# Swapping side chains on a nanobody against an M1 aminopeptidase

A lone arginine stood among the aspartates and glutamates of this site, a mostly helical patch on an M1 family aminopeptidase from Micrococcales. Between the charges lay small nonpolar side chains. All structures and binding outcomes here were computed, and none was measured in an experiment.

Target: MSPQRWADIWLNEGWATYAAHLWREHRGTTTAQAEFDAVMAVPADDEFWDVVVADPGAEHLFADAVYDRGAATLHALRTKIGDEAFFALAKQWVARHDDGTASTADFEALAEEVAGQDLGHFFDVWVRTPGKPTDW

Starting nanobody: QVQLVEYGGGSVQAGGYLRLSCVASGSSIRILLMGWYRQAPGKERELVASIISGGKTYYADSVKGRFTISRDNAKNTVYLQMNSLKPEDTAVYYCAARPLGGGFELYWGQGTQVTVSS

Predicted complex (target, then binder):
């Protein structure tokens, strides 16, 4: 993976993490909301929130934020656009991802198309800005 | 590297109570979620109750109103107060923890037997 694609690794790792949460929910061992709530319980002054997920730098490439904030971003998006739009987005994203070219900008554009709403602020807050999201 | 040890299992008559505890230890690992699971002979392991570091709790429908989960973050300890016990609560009870940064990994204790006789 080139250095330019490091900014997009959160998509792969966030989806892998969130898919595991969904699988555990299906099996009855946890819920996606409980996992989201657990991440959101991390205090705002914790260093967990310092990493910009779409620009983690080499030393933070595999940091907690790439996995756990990435999964939380997907769950927050699900609650914002609703299950119908979210799972339609997931299906279309998997189809596009199979060609091996996938960026944060591509995902954002697809999410806006599927949901029929502007999600620029959402993605700014969750993946391009440090700090604990409070309004998205 | 999280190690979990359960305490408090045993035998009790139906209608009785037990209190389980689980101590998490290991290097400076922040634990986002702790919980209790149980497995009866011939059945799959199921969630009983879980609690996040912020205190919010989640319960299986089968134990709501009878069991209470609580957590002492300073001691990395989770508790399960089990009241109004029934024979169908008989199982091995496992403590589990999900550390920050573990993604999809759960750490498990060795389990403690709870037996409820009629």
């Amino acid at each position: 993976m080139s250095p330019q694609r490091w900014a997009d690794i959160w998509l792969n790792e966030g989806w892998a993490t969130y898919a595991a949460h969904l699988w555990r929910e299906h099996r009855g061992t946890t819920t996606a909301q409980a996992e989201f709530d657990a991440v959101m319980a991390v205090p705002a002054d914790d260093e967990f929130w310092d990493v910009v997920v779409a620009d983690p730098g080499a030393e933070h490439l595999f940091a907690d934020a790439v996995y756990d904030r990435g999964a939380a971003t997907l769950h927050a998006l699900r609650t914002k656009i609703g299950d119908e739009a979210f799972f339609a987005l997931a299906k279309q994203w998997v189809a596009r991802h199979d060609d091996g070219t996938a960026s944060t900008a591509d995902f954002e554009a697809l999410a806006e198309e599927v949901a029929g709403q502007d999600l620029g602020h959402f993605f700014d807050v969750w993946v391009r800005t440090p700090g604990k999201p409070t309004d998205w | 590297q999280v190690q979990l040890v359960e305490y408090g299992g045993g035998s009790v008559q139906a209608g009785g109570y037990l209190r389980l505890s689980c101590v998490a230890s290991g290097s400076s690992i922040r634990i986002l979620l702790m919980g209790w699971y149980r497995q009866a002979p011939g059945k799959e392991r199921e969630l009983v109750a879980s609690i996040i570091s912020g205190g919010k709790t989640y319960y299986a429908d089968s134990v709501k109103g009878r069991f209470t989960i609580s957590r002492d973050n300073a001691k990395n300890t989770v508790y399960l107060q089990m009241n109004s016990l029934k024979p169908e609560d008989t199982a091995v009870y496992y403590c589990a923890a999900r550390p920050l940064g573990g993604g999809f990994e759960l750490y498990w204790g060795q389990g403690t037997q709870v037996t409820v006789s009629s």

Numbering runs sequentially along each chain, not by an antibody scheme. Target residues are labelled as such, and all others are the binder's.

At the start, CDR2 lay against target Ala34, Asp37 and Ala38, while CDR3 reached target Arg24, Glu35, Asp64 and Asp68. Arg30 in CDR1 paired with target Asp46 and Asp64, and framework Tyr37 and Leu47 rested on target Thr29. Each mutant was built on and compared with the reference, the best design up to that point.

## 1. Arg98 to Lys

I'd call Arg98 to Lys, in CDR3, neutral for predicted binding. Lysine kept the salt bridge to target Asp68, lost the one to target Glu35, and still put a positive charge near target Arg24. New packing of Phe104 on target Ala16 and Thr17 may have offset the loss. The reference stayed.

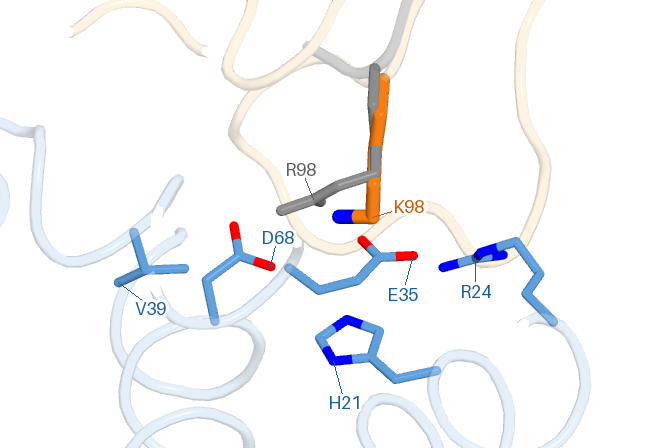
Arg98 to Lys near target Arg24, Glu35 and Asp68, with the old side chain gray, the new one orange and target residues blue. Throughout, dashed lines are the polar contacts of just the one model drawn; some don't hold up in repeat predictions, and the text doesn't count them.

## 2. Gly54 to Ala, Arg98 to Phe, Phe104 to Lys

With these swaps present, the binder's predicted hold tightened. Phe98 traded two salt bridges for packing on target Thr30 and Glu35, plausibly relieving repulsion from target Arg24. Lys104 lost the old contacts with target Ala20 and only grazed target Arg24, while Ala54 in CDR2, like glycine, just brushed target Ala41. Elsewhere, Leu33 met target Ala34 and the Gly102 backbone hydrogen-bonded to target Asp68. No single swap could be credited, and all three entered the reference.

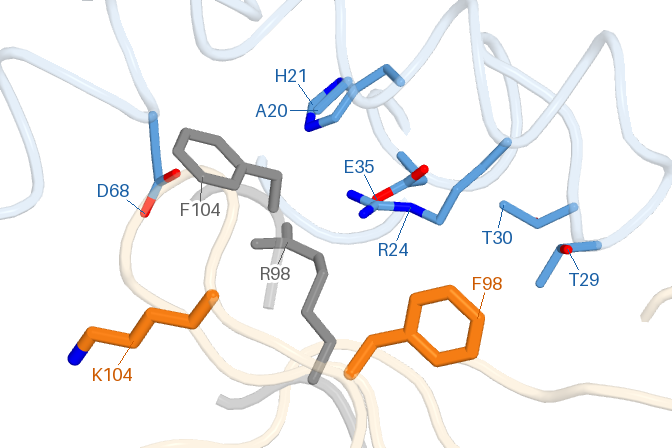
Arg98 to Phe and Phe104 to Lys with target Ala20, Arg24, Thr30 and Glu35.

## 3. Ile52 to Ser, Phe98 to Tyr

When this pair was introduced, predicted binding declined sharply. Serine shortened a CDR2 side chain that had packed on target Asp37 and Ala38, and tyrosine added a hydroxyl to the ring against target Thr30 and Glu35. The mutant could not be placed reliably, so the cause remained open.

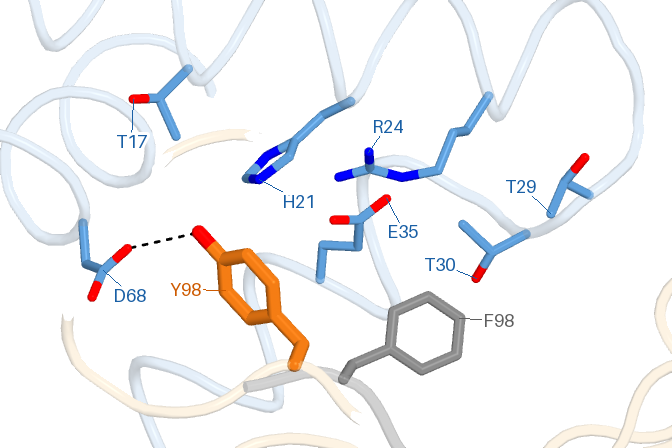
Phe98 to Tyr beside target Arg24, Thr30 and Glu35.

## 4. Ile52 to Leu, Lys56 to Arg, Tyr58 to Trp

For this CDR2 mutant, expected binding was far weaker than the reference's. All three original residues met target Asp37: Ile52 by packing, Lys56 by a salt bridge and Tyr58 by a hydrogen bond. The swaps kept their broad chemical classes, hinting that shape mattered, though no dependable pose showed how.

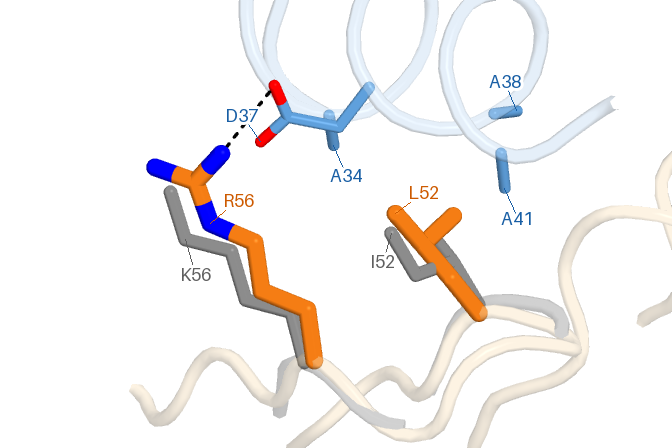
Ile52 to Leu and Lys56 to Arg beside target Asp37 and Ala38.

## 5. Ile52 to Thr

I'd call Ile52 to Thr a predicted winner. Threonine kept the packing on target Asp37 and Ala38, although Leu33 lost its contact with target Ala34. Branched like isoleucine but smaller and more polar, it perhaps suited a spot beside a carboxylate, but no new contact explained the gain. This mutant became the reference.

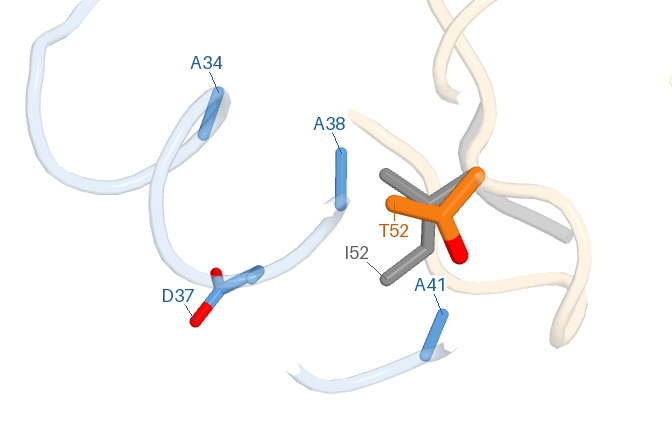
Ile52 to Thr against target Ala34, Asp37 and Ala38.

## 6. Arg30 to Lys, Tyr58 to Glu

With both swaps in place, the modelled hold loosened greatly. Lys30 preserved the salt bridge to target Asp46. Glu58 lost tyrosine's packing on target Ala34 and its hydrogen bond to target Asp37, and the binder shifted. A carboxylate was probably a poor neighbour for this acidic helix.

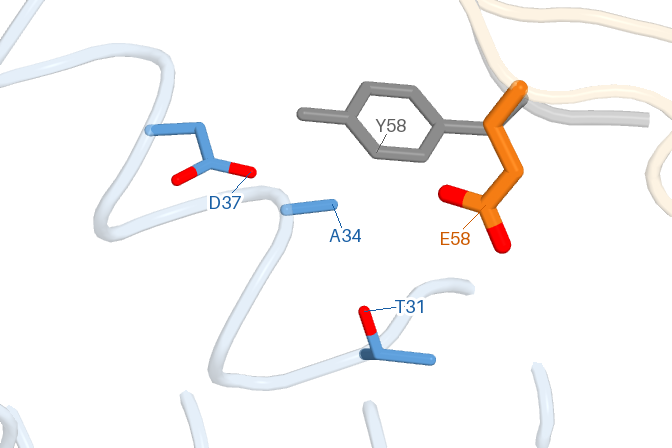
Tyr58 to Glu near target Thr31, Ala34 and Asp37.

## 7. Thr52 to Ala, Phe98 to Lys, Gly102 to Arg

When these swaps were made, predicted binding fell steeply. They trimmed the side chain facing target Asp37 and Ala38, removed the ring on target Thr30 and Glu35, and enlarged a glycine whose backbone bonded to target Asp68. Without a trustworthy pose, their effects could not be traced.

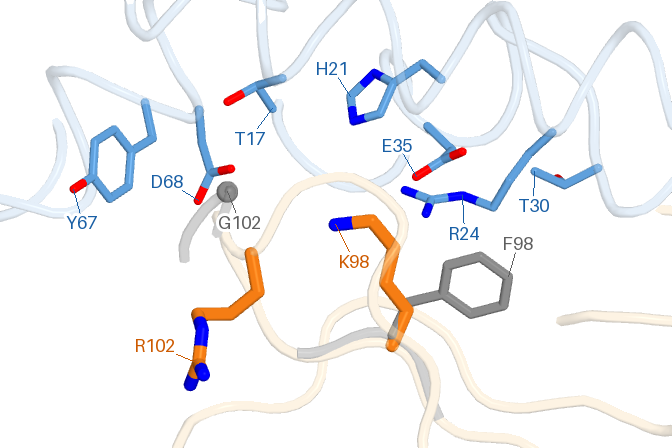
Phe98 to Lys and Gly102 to Arg, laid onto the reference pose near target Arg24, Glu35 and Asp68.

## 8. Ser53 to Tyr, Leu100 to Ile, Gly102 to Phe

For this mutant, expected binding was much weaker than the reference's. Tyr53, like serine, hardly reached target Ala41. Ile100 kept target Phe48 and Asp68 but let go of target Asp64. Phe102 packed on target Tyr67 in place of the backbone bond to target Asp68, and Phe98 left target Glu35. The added packing, including Leu32 on target Val42, apparently did not repay those losses.

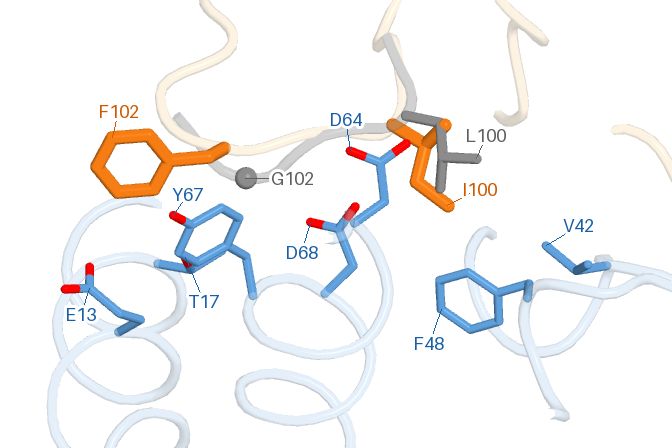
Leu100 to Ile and Gly102 to Phe among target Phe48, Asp64, Tyr67 and Asp68.

## 9. Ala54 to Asp, Phe98 to Gly, Leu106 to Arg

I'd call this trio a heavy loser for predicted binding. Asp54 still lay on target Ala41, but Gly98 made no lasting contact. In CDR3, Leu106 had packed on target Arg24, whereas Arg106 brought a like charge there while pairing with target Glu35. The binder shifted and Gly102 lost its bond to target Asp68. Even another salt bridge, from Lys104 to target Asp64, did not compensate.

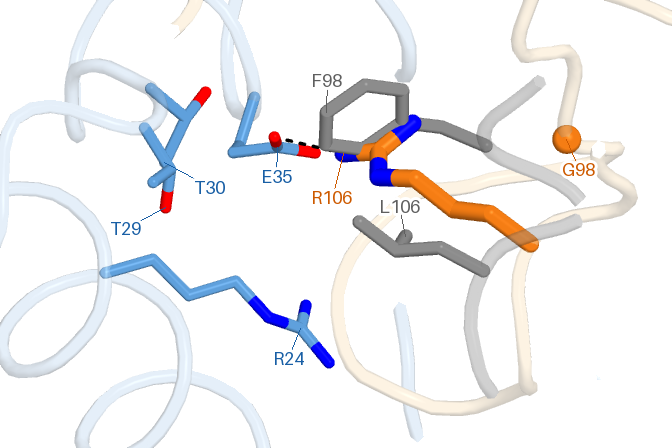
Leu106 to Arg and Phe98 to Gly near target Arg24, Thr30 and Glu35.

## 10. Tyr58 to Thr, Leu106 to Thr

With both threonines present, the predicted hold slackened greatly. Thr58 lost the hydrogen bond to target Asp37 and only skimmed target Ala34, while Thr106 no longer rested on target Arg24. Both were probably too short. Phe98 also lost its packing, although framework Glu44 gained a salt bridge to target Arg27.

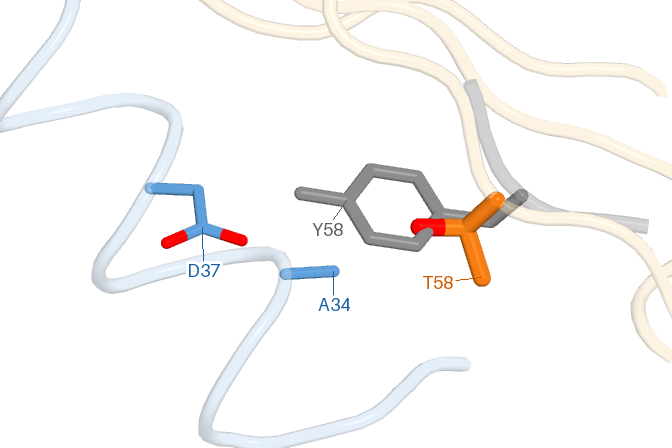
Tyr58 to Thr beside target Ala34 and Asp37.

## 11. Tyr58 to Trp, Gly103 to Leu, Leu106 to Gln

When these swaps were introduced, computed binding dropped far below the reference's. Tryptophan lacked tyrosine's hydroxyl for target Asp37, Leu103 added bulk near target Tyr67, and glutamine replaced the nonpolar partner of target Arg24. No reliable complex emerged to show which mattered.

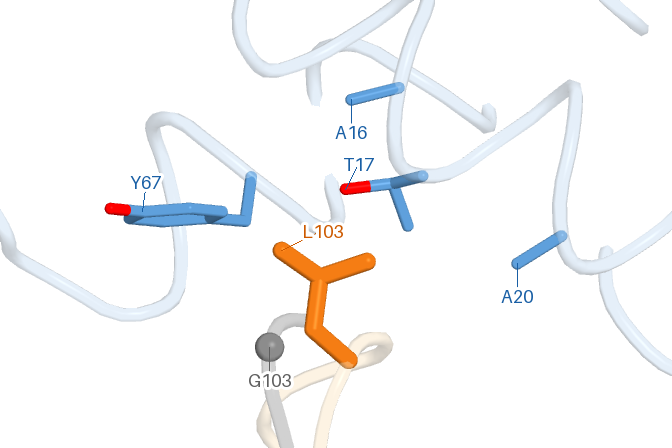
Gly103 to Leu near target Thr17, Ala20 and Tyr67.

## 12. Arg30 to Phe, Phe98 to Lys

For this double mutant, expected binding was far weaker than the reference's. Phe30 could not replace the salt bridge to target Asp46, and Lys98 exchanged the ring for a positive charge where one had earlier sat near target Arg24. Either might have hurt, but the pose was too uncertain to tell.

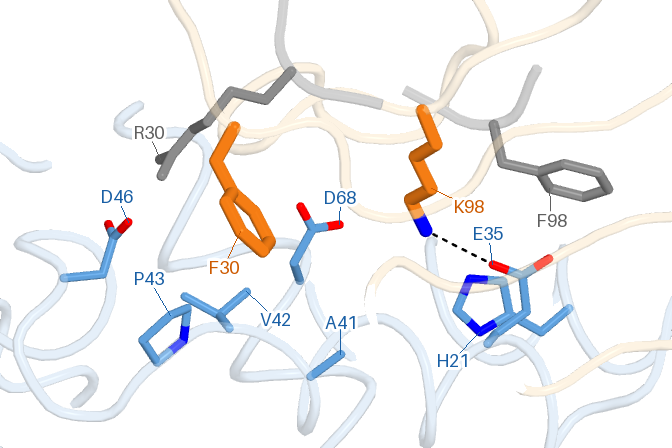
Phe98 to Lys and Arg30 to Phe with target Glu35, Asp46 and Asp68.

## 13. Tyr58 to Gly

I'd call Tyr58 to Gly a predicted loser by a wide margin. Glycine lost both the packing on target Ala34 and the hydrogen bond to target Asp37. This lone swap isolated the importance of Tyr58, though it did not separate the ring, the hydroxyl and glycine's added flexibility.

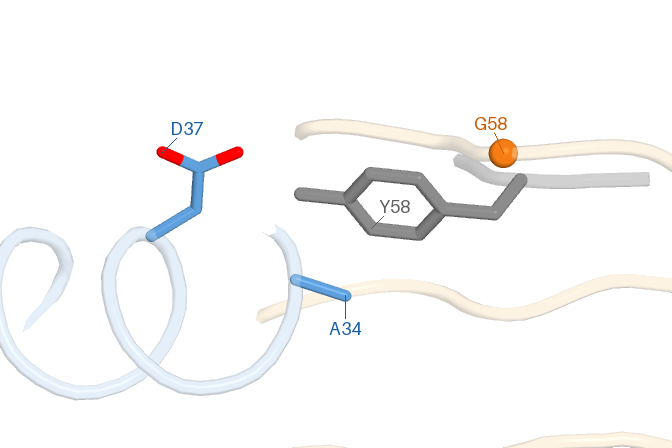
Tyr58 to Gly opposite target Ala34 and Asp37.

## 14. Phe98 to Ile, Gly101 to Ser

With this pair present, the modelled hold loosened. Ile98 packed on target Glu35 but no longer on target Thr30, while Ser101 kept the backbone hydrogen bond to target Asp68. Isoleucine's shorter reach seemed the likelier cause.

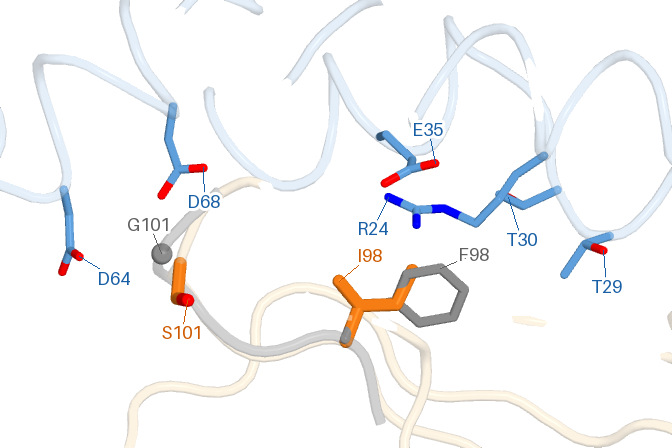
Phe98 to Ile and Gly101 to Ser near target Thr30, Glu35 and Asp68.

## 15. Leu33 to Met, Leu100 to Arg

When these swaps were introduced, predicted binding improved. Met33 in CDR1 packed on target Ala38, which leucine had only brushed. Leu100 had lain on target Phe48, Asp64 and Asp68, whereas Arg100 lay along target Val42 and Asp64 and took over the salt bridge to target Asp46 from Arg30. Leu32 gained target Val39, and Thr52 lost target Asp37. A long cation plausibly suited this acidic corner, but either swap could have supplied the gain. Both joined the reference.

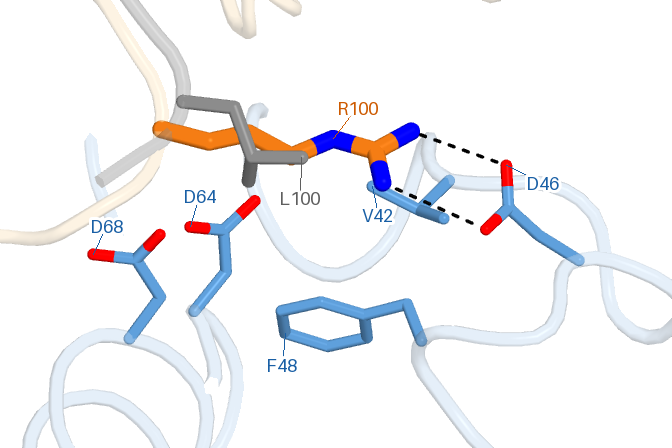
Leu100 to Arg among target Val42, Asp46, Phe48 and Asp64.

## 16. Tyr58 to Ala, Phe98 to Lys, Gly101 to Arg

For this mutant, expected binding was much weaker than the reference's. The binder sat differently, with Lys98 on target Ala38 and Val39 and paired with target Asp68. Ala58 made no lasting contact, and Arg101 lost the backbone bond to target Asp68. Removing Tyr58 might alone have been enough.

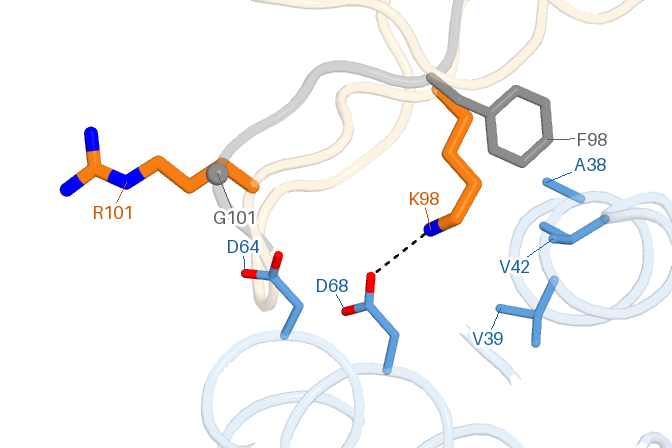
Phe98 to Lys and Gly101 to Arg near target Val39, Asp64 and Asp68, with the reference laid onto the mutant's pose.

## 17. Arg100 to Ser, Gly101 to Ser

I'd call the two serines neutral for predicted binding. Both hydrogen-bonded to target Asp64, and Ser101 kept the backbone bond to target Asp68. Arg30 recovered target Asp46, Thr52 regained target Asp37 and the Lys104 backbone bonded to target Arg24. These contacts apparently balanced the loss of Arg100 and of Leu32's packing on target Val39. The reference was unchanged.

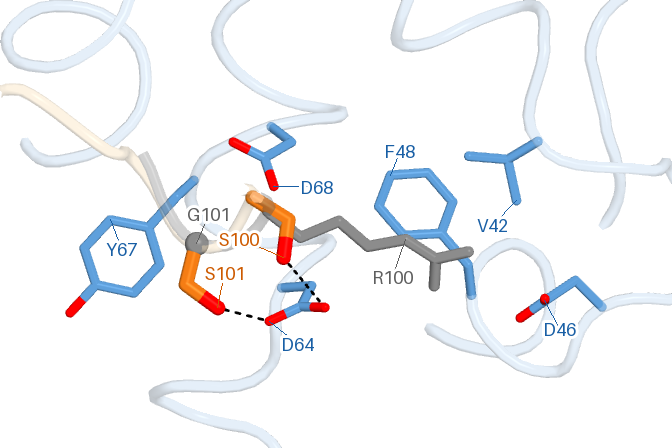
Arg100 to Ser and Gly101 to Ser near target Asp46, Asp64 and Asp68.

## 18. Phe98 to Asp, Gly102 to Phe

With both swaps present, the predicted hold weakened greatly. Aspartate may have been repelled by target Glu35, and Phe102 may have disturbed the backbone bond to target Asp68, as in mutant 8. No dependable pose was available to check either idea.

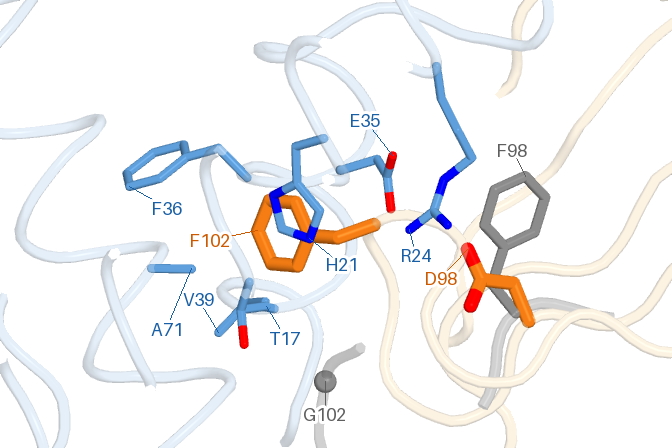
Gly102 to Phe and Phe98 to Asp, laid onto the reference pose near target Thr17, Arg24 and Glu35.

## What the target wanted

The best design overall was mutant 15, predicted to bind far better than the start through a confidently modelled interface. It carried Leu33 to Met, Ile52 to Thr, Gly54 to Ala, Arg98 to Phe, Leu100 to Arg and Phe104 to Lys.

Final nanobody: QVQLVEYGGGSVQAGGYLRLSCVASGSSIRILMMGWYRQAPGKERELVASITSAGKTYYADSVKGRFTISRDNAKNTVYLQMNSLKPEDTAVYYCAAFPRGGGKELYWGQGTQVTVSS

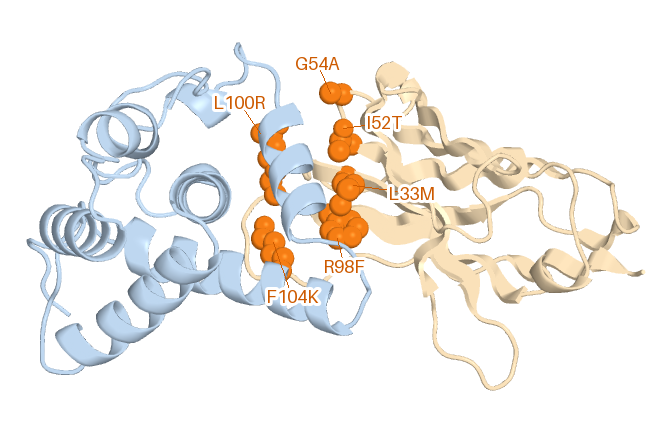
The whole final complex, with the target pale blue, the binder pale orange and side chains that differ from the start as orange spheres.

Along the helix bearing target Ala34, Asp37 and Ala38, the predictions favored Tyr58 for packing and hydrogen bonding, and small, branched, polar Thr52. Single swaps supported both. Lys56 supplied a salt bridge there, and Met33 nonpolar packing.

In CDR3, where the evidence came mostly from combined swaps, they favored an uncharged phenyl ring at 98 against target Thr30 and Glu35, and leucine at 106 against target Arg24. Glycine or serine at 101 and glycine at 102 let the backbone bond to target Asp68. Position 100 accepted arginine, or serine alongside Ser101, with either Arg100 or Arg30 pairing with target Asp46.

The predictions disfavored mutants that replaced Tyr58, Phe98 or Leu106, or put bulky side chains at 101 to 103. Acidic as the site was, they did not reward positive charge everywhere: it seemed to belong by target Asp37 and Asp46, and away from target Arg24.